# Mutating a minibinder against a DUF4833 protein

The target is a DUF4833 domain-containing protein from Bacteroidota.

Target sequence: MNKILLRFLLIFCLFTATAYKAHASIPVTCDTLSTDTVPPAYKTQDGKVYPPVPDNPNRLFYLQRSKNINAVCYDVNINPETGLADEKSPINIYWLRFAEANGEKEELTYIQRKFAYGINSKSLGNGSFDIRLVSYDKIPFKLMQGTDGKYHIFAIVSKKRILLKSIFIKTDGGSMWSPNVIFVEMKGTDPETGKEVTERFKP

Starting binder: SKEDIAKLLRLLAALHKDPDLEAEFKKQVKKAAASGLAPEVNEVGDLVLSQDGPKSERRKNIRKLRKIFEKYGVTDVDVDIFM

Folding the sequences together gives this model.
């Protein structure tokens, strides 16, 4: 069981569809209007200061890991013809690169998308999806519209319900194929109460 | 063996053009790990997946990766695809 969890953190891949989605129809409007939603900078247990990851109307969550101040962002890919998440590619995934360029957007490599930061999706036929991270498929996520009409990632982590906002992976030693994961931290809100939820677990 | 590592490196590079090789690549990673070659497989993974810093560090990682490919006789692969 523990070997399987470590093995999942080994696996990365690249997804090609996100480059085409980057056309200007979306980012300009959302980012400008969402300045209130920029999360504050914070330190993690490794002592680094992570820059705030900007929000936008399509942002589902972001992922960061120890020793890496960059973020991987996960945005719902709305099909403009249906108004629903795209059936074949429901989530756009990309870097925000803080290490060299103040949050510049950058494509994942194929290997990073396929084995580290990508997702596997299964359409449920109603605009909702079962989602699993390629690097850790033990936690089922549900991509679905909430009562606000916006897409969210709904998860159950350590028996608690979370509308996911961020994932932090703390490692110490090992390798990217077989990391020594100290904890995974998932932050979000309780969908029933709106209260902030933070869950740490050792995978 | 050196041949197993070379095969793994060729599969890793080929995934960029042929995603259908994913299952075979995963099998070779498991085989290498089980045979006690995990440290070298781990170093390759670190260099390919840790393209998270500034361009100077990413270029350094690519140079290291090229040396590993050359060590195992894999000289016909453009490792810049991992940048």
């Amino acid at each position: 069981m523990n070997k399987i969890l470590l093995r999942f953190l080994l696996i990365f891949c690249l997804f090609t569809a996100t480059a085409y989605k980057a056309h200007a129809s979306i980012p300009v409007t959302c980012d400008t209007l969402s300045t209130d939603t920029v999360p504050p900078a914070y330190k993690t247990q490794d002592g680094k200061v992570y820059p705030p990851v900007p929000d936008n109307p399509n942002r589902l969550f972001y992922l960061q890991r120890s020793k890496n101040i960059n973020a991987v962002c996960y945005d719902v890919n709305i099909n403009p013809e249906t108004g629903l998440a795209d059936e074949k590619s429901p989530i756009n995934i990309y870097w925000l690169r803080f290490a060299e360029a103040n949050g510049e957007k950058e494509e994942l490599t194929y290997i990073q998308r396929k084995f580290a930061y990508g997702i596997n999706s299964k359409s449920l036929g109603n605009g909702s999806f079962d989602i699993r991270l390629v690097s850790y498929d033990k936690i089922p996520f549900k991509l679905m519209q909430g009562t606000d009409g916006k897409y969210h990632i709904f998860a159950i982590v350590s028996k608690k319900r979370i509308l996911l906002k961020s994932i932090f992976i703390k490692t110490d030693g090992g390798s990217m194929w077989s990391p020594n994961v100290i904890f995974v931290e998932m932050k979000g809100t309780d969908p029933e109460t709106g209260k902030e939820v933070t869950e740490r677990f050792k995978p | 063996s050196k041949e197993d590592i070379a095969k793994l490196l060729r599969l890793l590079a080929a995934l960029h053009k042929d995603p259908d090789l994913e299952a075979e690549f995963k099998k070779q990673v498991k085989k290498a790990a089980a045979s006690g070659l995990a440290p070298e497989v781990n170093e390759v993974g670190d260099l390919v997946l840790s393209q998270d810093g500034p361009k100077s560090e990413r270029r350094k990682n690519i140079r290291k990766l090229r040396k590993i490919f050359e060590k195992y006789g894999v000289t016909d692969v453009d490792v810049d695809i991992f940048m």

All structures and binding outcomes here are computational predictions; none comes from an experiment.

## Asparagine 42 to leucine, aspartate 46 to threonine, leucine 49 to glutamine

Q: On binder helix 3, Asn42 hydrogen-bonds to target Ser175 and Asp46 to target Met176's backbone, while Leu49 nestles among target Phe12, Ile111, Gln112, Met176 and Trp177. Is this mutant a predicted upgrade or downgrade?

A: A large downgrade, with no reliable pose. Losing hydrogen bonds and putting polar glutamine in an oily pocket may both contribute.

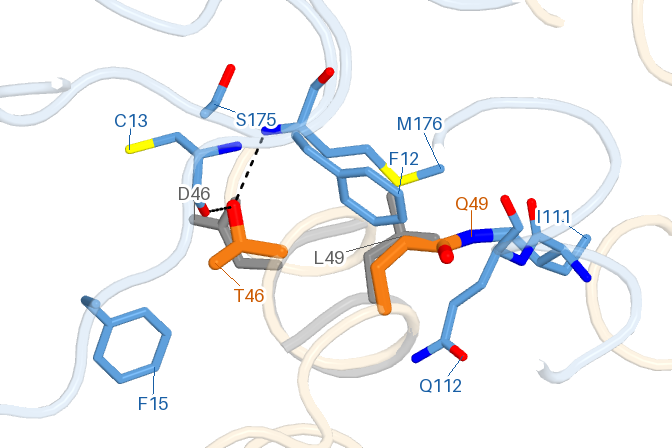
Leucine 49 to glutamine and aspartate 46 to threonine (old gray, new orange), with target Ile111, Ser175 and Met176 (blue). Only one of the repeated predictions is pictured each time, with dashes for its possible hydrogen bonds; a bond that most other predictions lack is treated as absent in the text.

## Lysine 26 to tryptophan, phenylalanine 82 to histidine

Q: Binder Lys26, on helix 2, rests against target Phe115, and binder loop residue Phe82 against target Ile111. Is modelled binding tighter or looser than for the parent sequence, the best design so far?

A: Much looser, with uncertain placement. Tryptophan may crowd target Phe115, and histidine may be too polar for target Ile111.

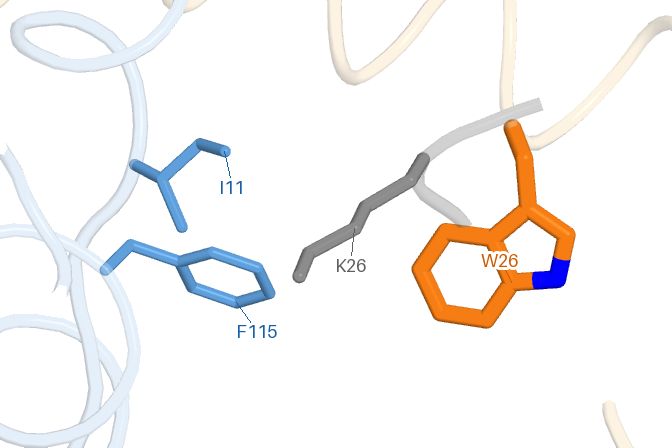
Lysine 26 to tryptophan, overlaid on the parent's pose, with target Ile11 and Phe115.

## Asparagine 42 to isoleucine, leucine 49 to valine

Q: Binder Asn42 bonds to target Ser175, and binder Leu49 occupies the hydrophobic pocket. Is it true that these mutations leave predicted binding unaffected?

A: No, predicted binding drops, and no dependable pose emerges. Isoleucine's side chain cannot hydrogen-bond, and valine is perhaps too short for the pocket.

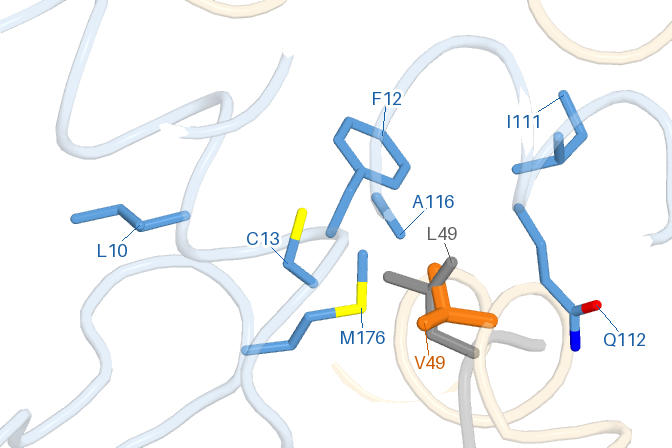
Leucine 49 to valine, with target Phe12, Ile111 and Met176.

## Valine 44 to arginine, glycine 45 to alanine, leucine 49 to tyrosine

Q: Near Leu49's pocket, binder Val44 and Gly45 graze target Trp177, the glycine also brushing target Met176. What is the expected outcome?

A: Probably greatly diminished binding. The pose is unresolved, but three larger side chains may hold helix 3 away from the target.

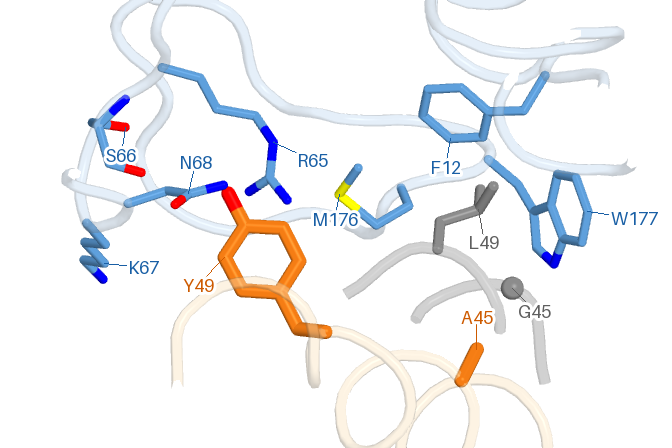
Leucine 49 to tyrosine and glycine 45 to alanine, overlaid on the parent's pose, with target Met176 and Trp177.

## Aspartate 52 to leucine, lysine 55 to histidine

Q: Binder loop residue Asp52 forms a salt bridge with target Arg65 and hydrogen bonds with target Asn68 and Asn70. On helix 4, binder Lys55 makes a backbone hydrogen bond to target Glu100. Is predicted binding impaired?

A: No, predicted binding is roughly preserved, and the parent sequence stays. Binder Leu52 touches only target Asn68, and binder His55 hydrogen-bonds to target Glu106. The pose shifts, and gains such as binder Leu12 meeting target Trp177 may offset the losses.

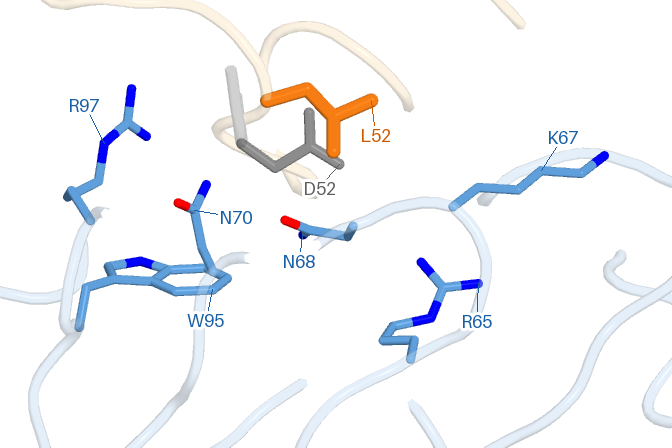
Aspartate 52 to leucine, with target Arg65, Asn68 and Asn70.

## Leucine 12 to isoleucine, phenylalanine 25 to aspartate, aspartate 52 to leucine

Q: In the binder, Leu12 (helix 1) contacts target Ile111, Phe25 (helix 2) meets target Phe115 and Trp177, and Asp52 makes its polar bonds. What would you expect from this mutant?

A: Expect much weaker binding. No pose is trustworthy, but a charge against two aromatic rings is a plausible cause, especially as binder Leu52 is tolerated in the previous mutant.

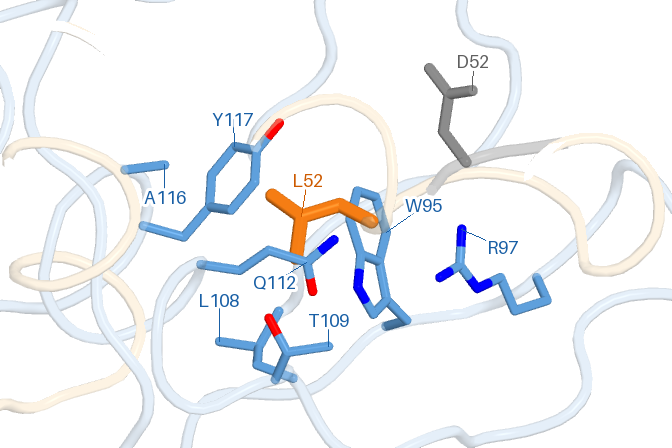
Aspartate 52 to leucine, overlaid on the parent's pose, with target Trp95 and Arg97.

## Leucine 12 to glutamate, leucine 15 to phenylalanine, valine 48 to leucine

Q: Binder Leu12 and Leu15 (helix 1) and Val48 (helix 3) all touch target Ile111; binder Leu15 also reaches target Tyr110 and Phe115. Is the prediction an upgrade or a downgrade?

A: A steep downgrade, without a settled pose. Glutamate probably suits this nonpolar patch poorly, and the two enlarged residues may not fit.

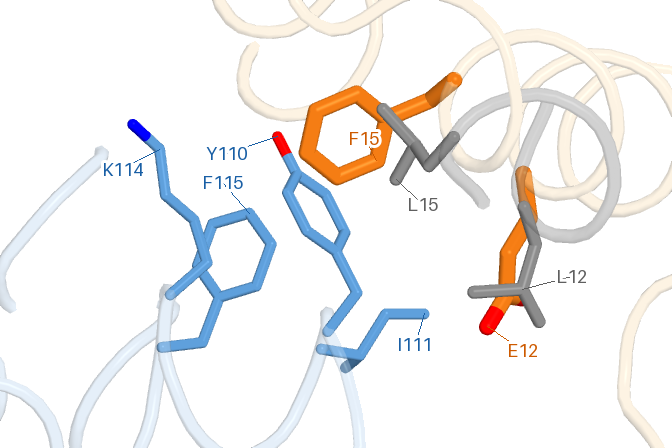
Leucine 15 to phenylalanine and leucine 12 to glutamate, with target Tyr110, Ile111 and Phe115.

## Aspartate 20 to alanine, valine 29 to lysine

Q: Neither Asp20 nor Val29, on binder helix 2, consistently touches the target. Is modelled binding tighter or looser?

A: Tighter in the model, so this becomes the parent sequence. Binder Lys29 lies against target Trp177, and binder Gln51 gains a hydrogen bond to target Arg97. Lysine's long hydrocarbon stem may reach a ring that valine cannot, though the alanine could also contribute.

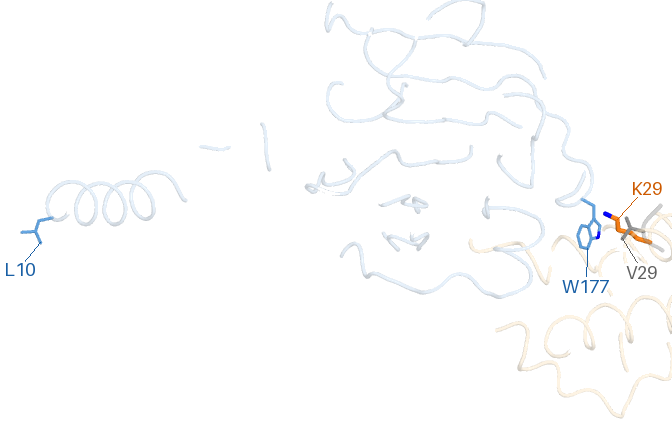
Valine 29 to lysine, with target Leu10 and Trp177.

## Glutamate 22 to aspartate, lysine 26 to histidine, lysine 55 to phenylalanine

Q: Binder Glu22, on helix 2, salt-bridges target Lys114 and, like binder Lys26, touches target Phe115. Binder Lys55 bonds to target Glu100. Is it true that predicted binding is unaffected?

A: No, it is predicted to fall. In the binder, Asp22 keeps the salt bridge but loses target Phe115, which His26 still touches, and Phe55 meets target Glu100 without the hydrogen bond. Aspartate's shorter reach and that missing bond may be responsible.

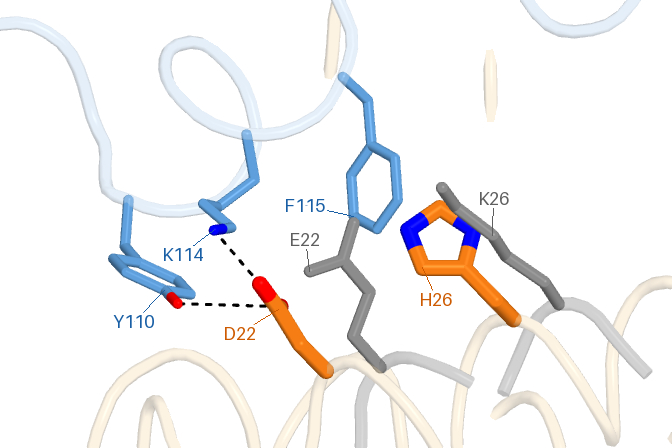
Glutamate 22 to aspartate and lysine 26 to histidine, with target Lys114 and Phe115.

## Proline 19 to alanine, glutamate 22 to tryptophan

Q: On binder helix 2, Pro19 skims target Tyr110, while Glu22 spans target Lys114 and Phe115. What binding outcome is expected?

A: Probably sharply diminished binding. Binder Trp22 contacts target Phe115 but forms no salt bridge, and binder Ala19 only grazes target Tyr110 and Lys114. Added aromatic surface seemingly cannot replace the charge pair, though losing proline may matter too.

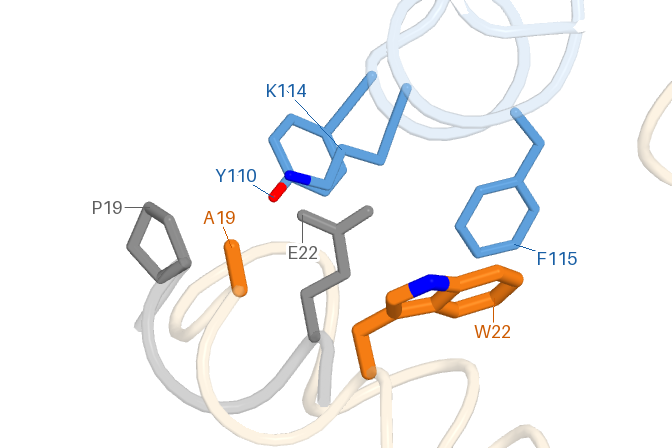
Glutamate 22 to tryptophan and proline 19 to alanine, with target Tyr110, Lys114 and Phe115.

## Leucine 8 to tyrosine, histidine 16 to proline, aspartate 52 to lysine

Q: On binder helix 1, Leu8 makes no lasting contact and His16 leans on target Tyr110. Binder Asp52 hydrogen-bonds to target Asn68. Is predicted binding impaired?

A: Not at all; predicted binding is enhanced, and all three mutations carry forward. In the binder, Tyr8 hydrogen-bonds to target Trp177, Pro16 and Pro19 both meet target Tyr110, and Lys52 contacts target Asn70 and Glu106. The tyrosine's bond and extra packing may outweigh losses such as binder Arg58's salt bridge to target Glu100.

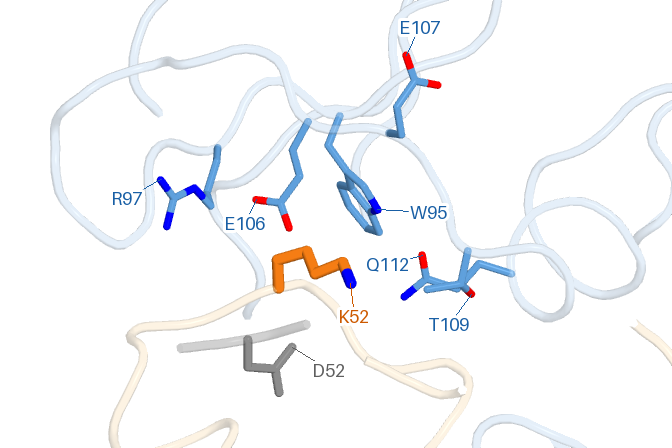
Aspartate 52 to lysine, the old binder overlaid on the new pose, with target Trp95, Arg97 and Glu106.

## Lysine 29 to alanine, aspartate 80 to serine

Q: Binder Lys29 rests on target Trp177, while binder loop residue Asp80 has no regular target partner. What would you expect here?

A: Expect far weaker binding, with no credible pose. Alanine is probably too short to reach the tryptophan, as valine seems to be, although the serine's effect cannot be separated.

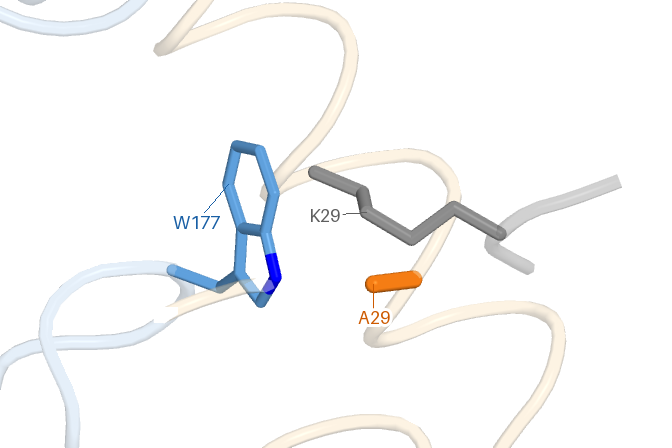
Lysine 29 to alanine, overlaid on the parent's pose, with target Trp177.

## Asparagine 42 to glutamine, leucine 49 to phenylalanine, glutamine 51 to arginine

Q: In the binder, Asn42 bonds to target Ser175, Leu49 touches target Ile111, Met176 and Trp177, and loop residue Gln51 contacts target Asn68 and Trp95. Is this a predicted upgrade or downgrade?

A: A severe downgrade, with placement uncertain. Each replacement is larger, so crowding is plausible. Every mutant replacing binder Leu49 fares worse, suggesting a shape-selective pocket, but none changes it alone.

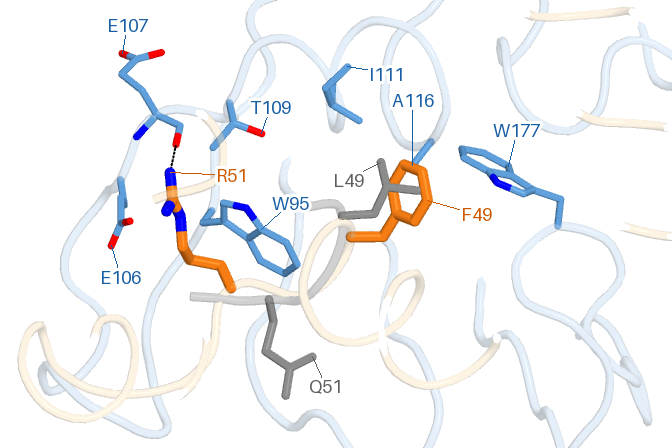
Glutamine 51 to arginine and leucine 49 to phenylalanine, with target Trp95, Ile111 and Trp177.

## Tyrosine 8 to valine, proline 16 to leucine, glycine 45 to tyrosine

Q: In the binder, Tyr8 bonds to target Trp177, Pro16 meets target Tyr110, and Gly45 brushes target Met176 and Trp177. Is modelled binding tighter or looser?

A: Far looser in the model, with no convincing pose. Valine lacks tyrosine's hydrogen-bonding hydroxyl, and the glycine's site may have little room for a ring.

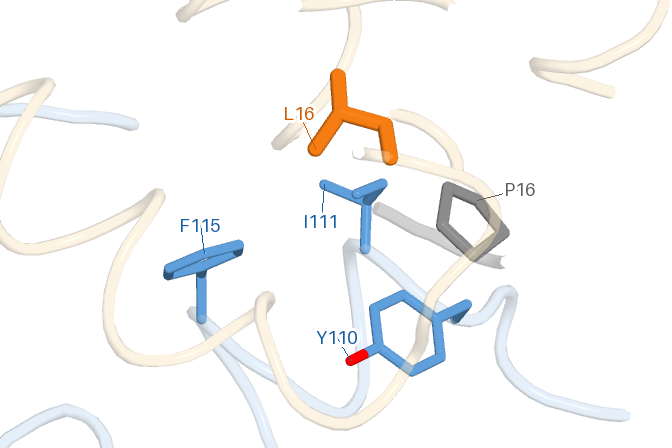
Proline 16 to leucine, overlaid on the parent's pose, with target Tyr110, Ile111 and Phe115.

## Isoleucine 5 to methionine, lysine 52 to aspartate

Q: Binder Ile5, on helix 1, makes no persistent contact, while binder Lys52 touches target Asn70 and Glu106. Is it true that predicted binding is unaffected?

A: No, predicted binding rises, and both mutations are kept. Binder Asp52 regains its hydrogen bond to target Asn68, which may help and suggests the earlier gain does not depend on lysine here. Binder Met5 has no consistent partner, so contacts cannot explain any contribution from it.

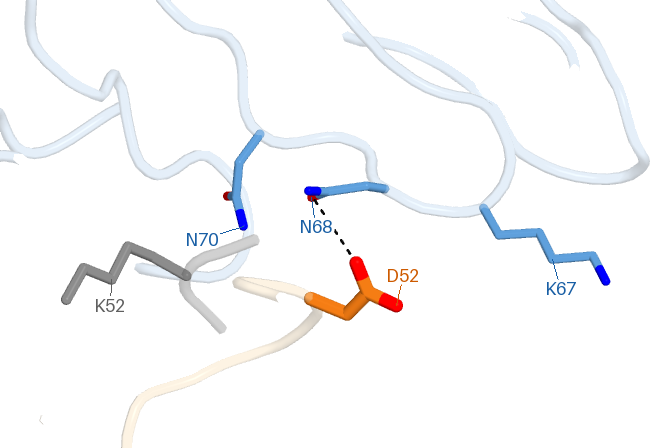
Lysine 52 to aspartate, the old binder overlaid on the new pose, with target Lys67, Asn68 and Asn70.

## The resulting design and what the target wants

The best design carries Met5, Tyr8, Pro16, Ala20 and Lys29 and is predicted to bind far better than the start, with a confidently modelled interface.

Final binder: SKEDMAKYLRLLAALPKDPALEAEFKKQKKKAAASGLAPEVNEVGDLVLSQDGPKSERRKNIRKLRKIFEKYGVTDVDVDIFM

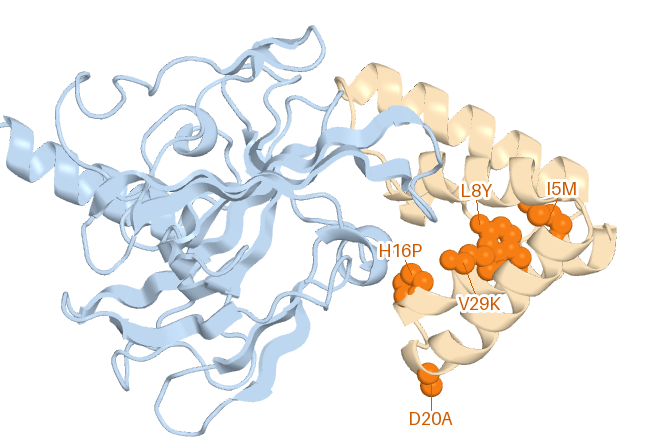
The final complex, with the target pale blue, the binder pale orange and side chains differing from the start as orange spheres.

The predictions favor hydrophobic cover for target Ile111, Phe115, Met176 and Trp177, supplied by binder leucines 12, 15 and 49 and phenylalanines 25 and 82. They also favor flanking target Trp177 with a hydrogen-bonding tyrosine at binder position 8 and a long side chain at 29, and setting binder prolines 16 and 19 against target Tyr110.

The favored polar binder residues are Glu22 for target Lys114, Asn42 and Asp46 for target Ser175 and Met176, and Asp52 for target Asn68, although position 52 tolerates alternatives.

The predictions disfavor acids at binder positions 12 and 25, bulk at 45, and replacing Glu22, Asn42 or Leu49. Because every mutant combines mutations, each single-position preference remains an inference.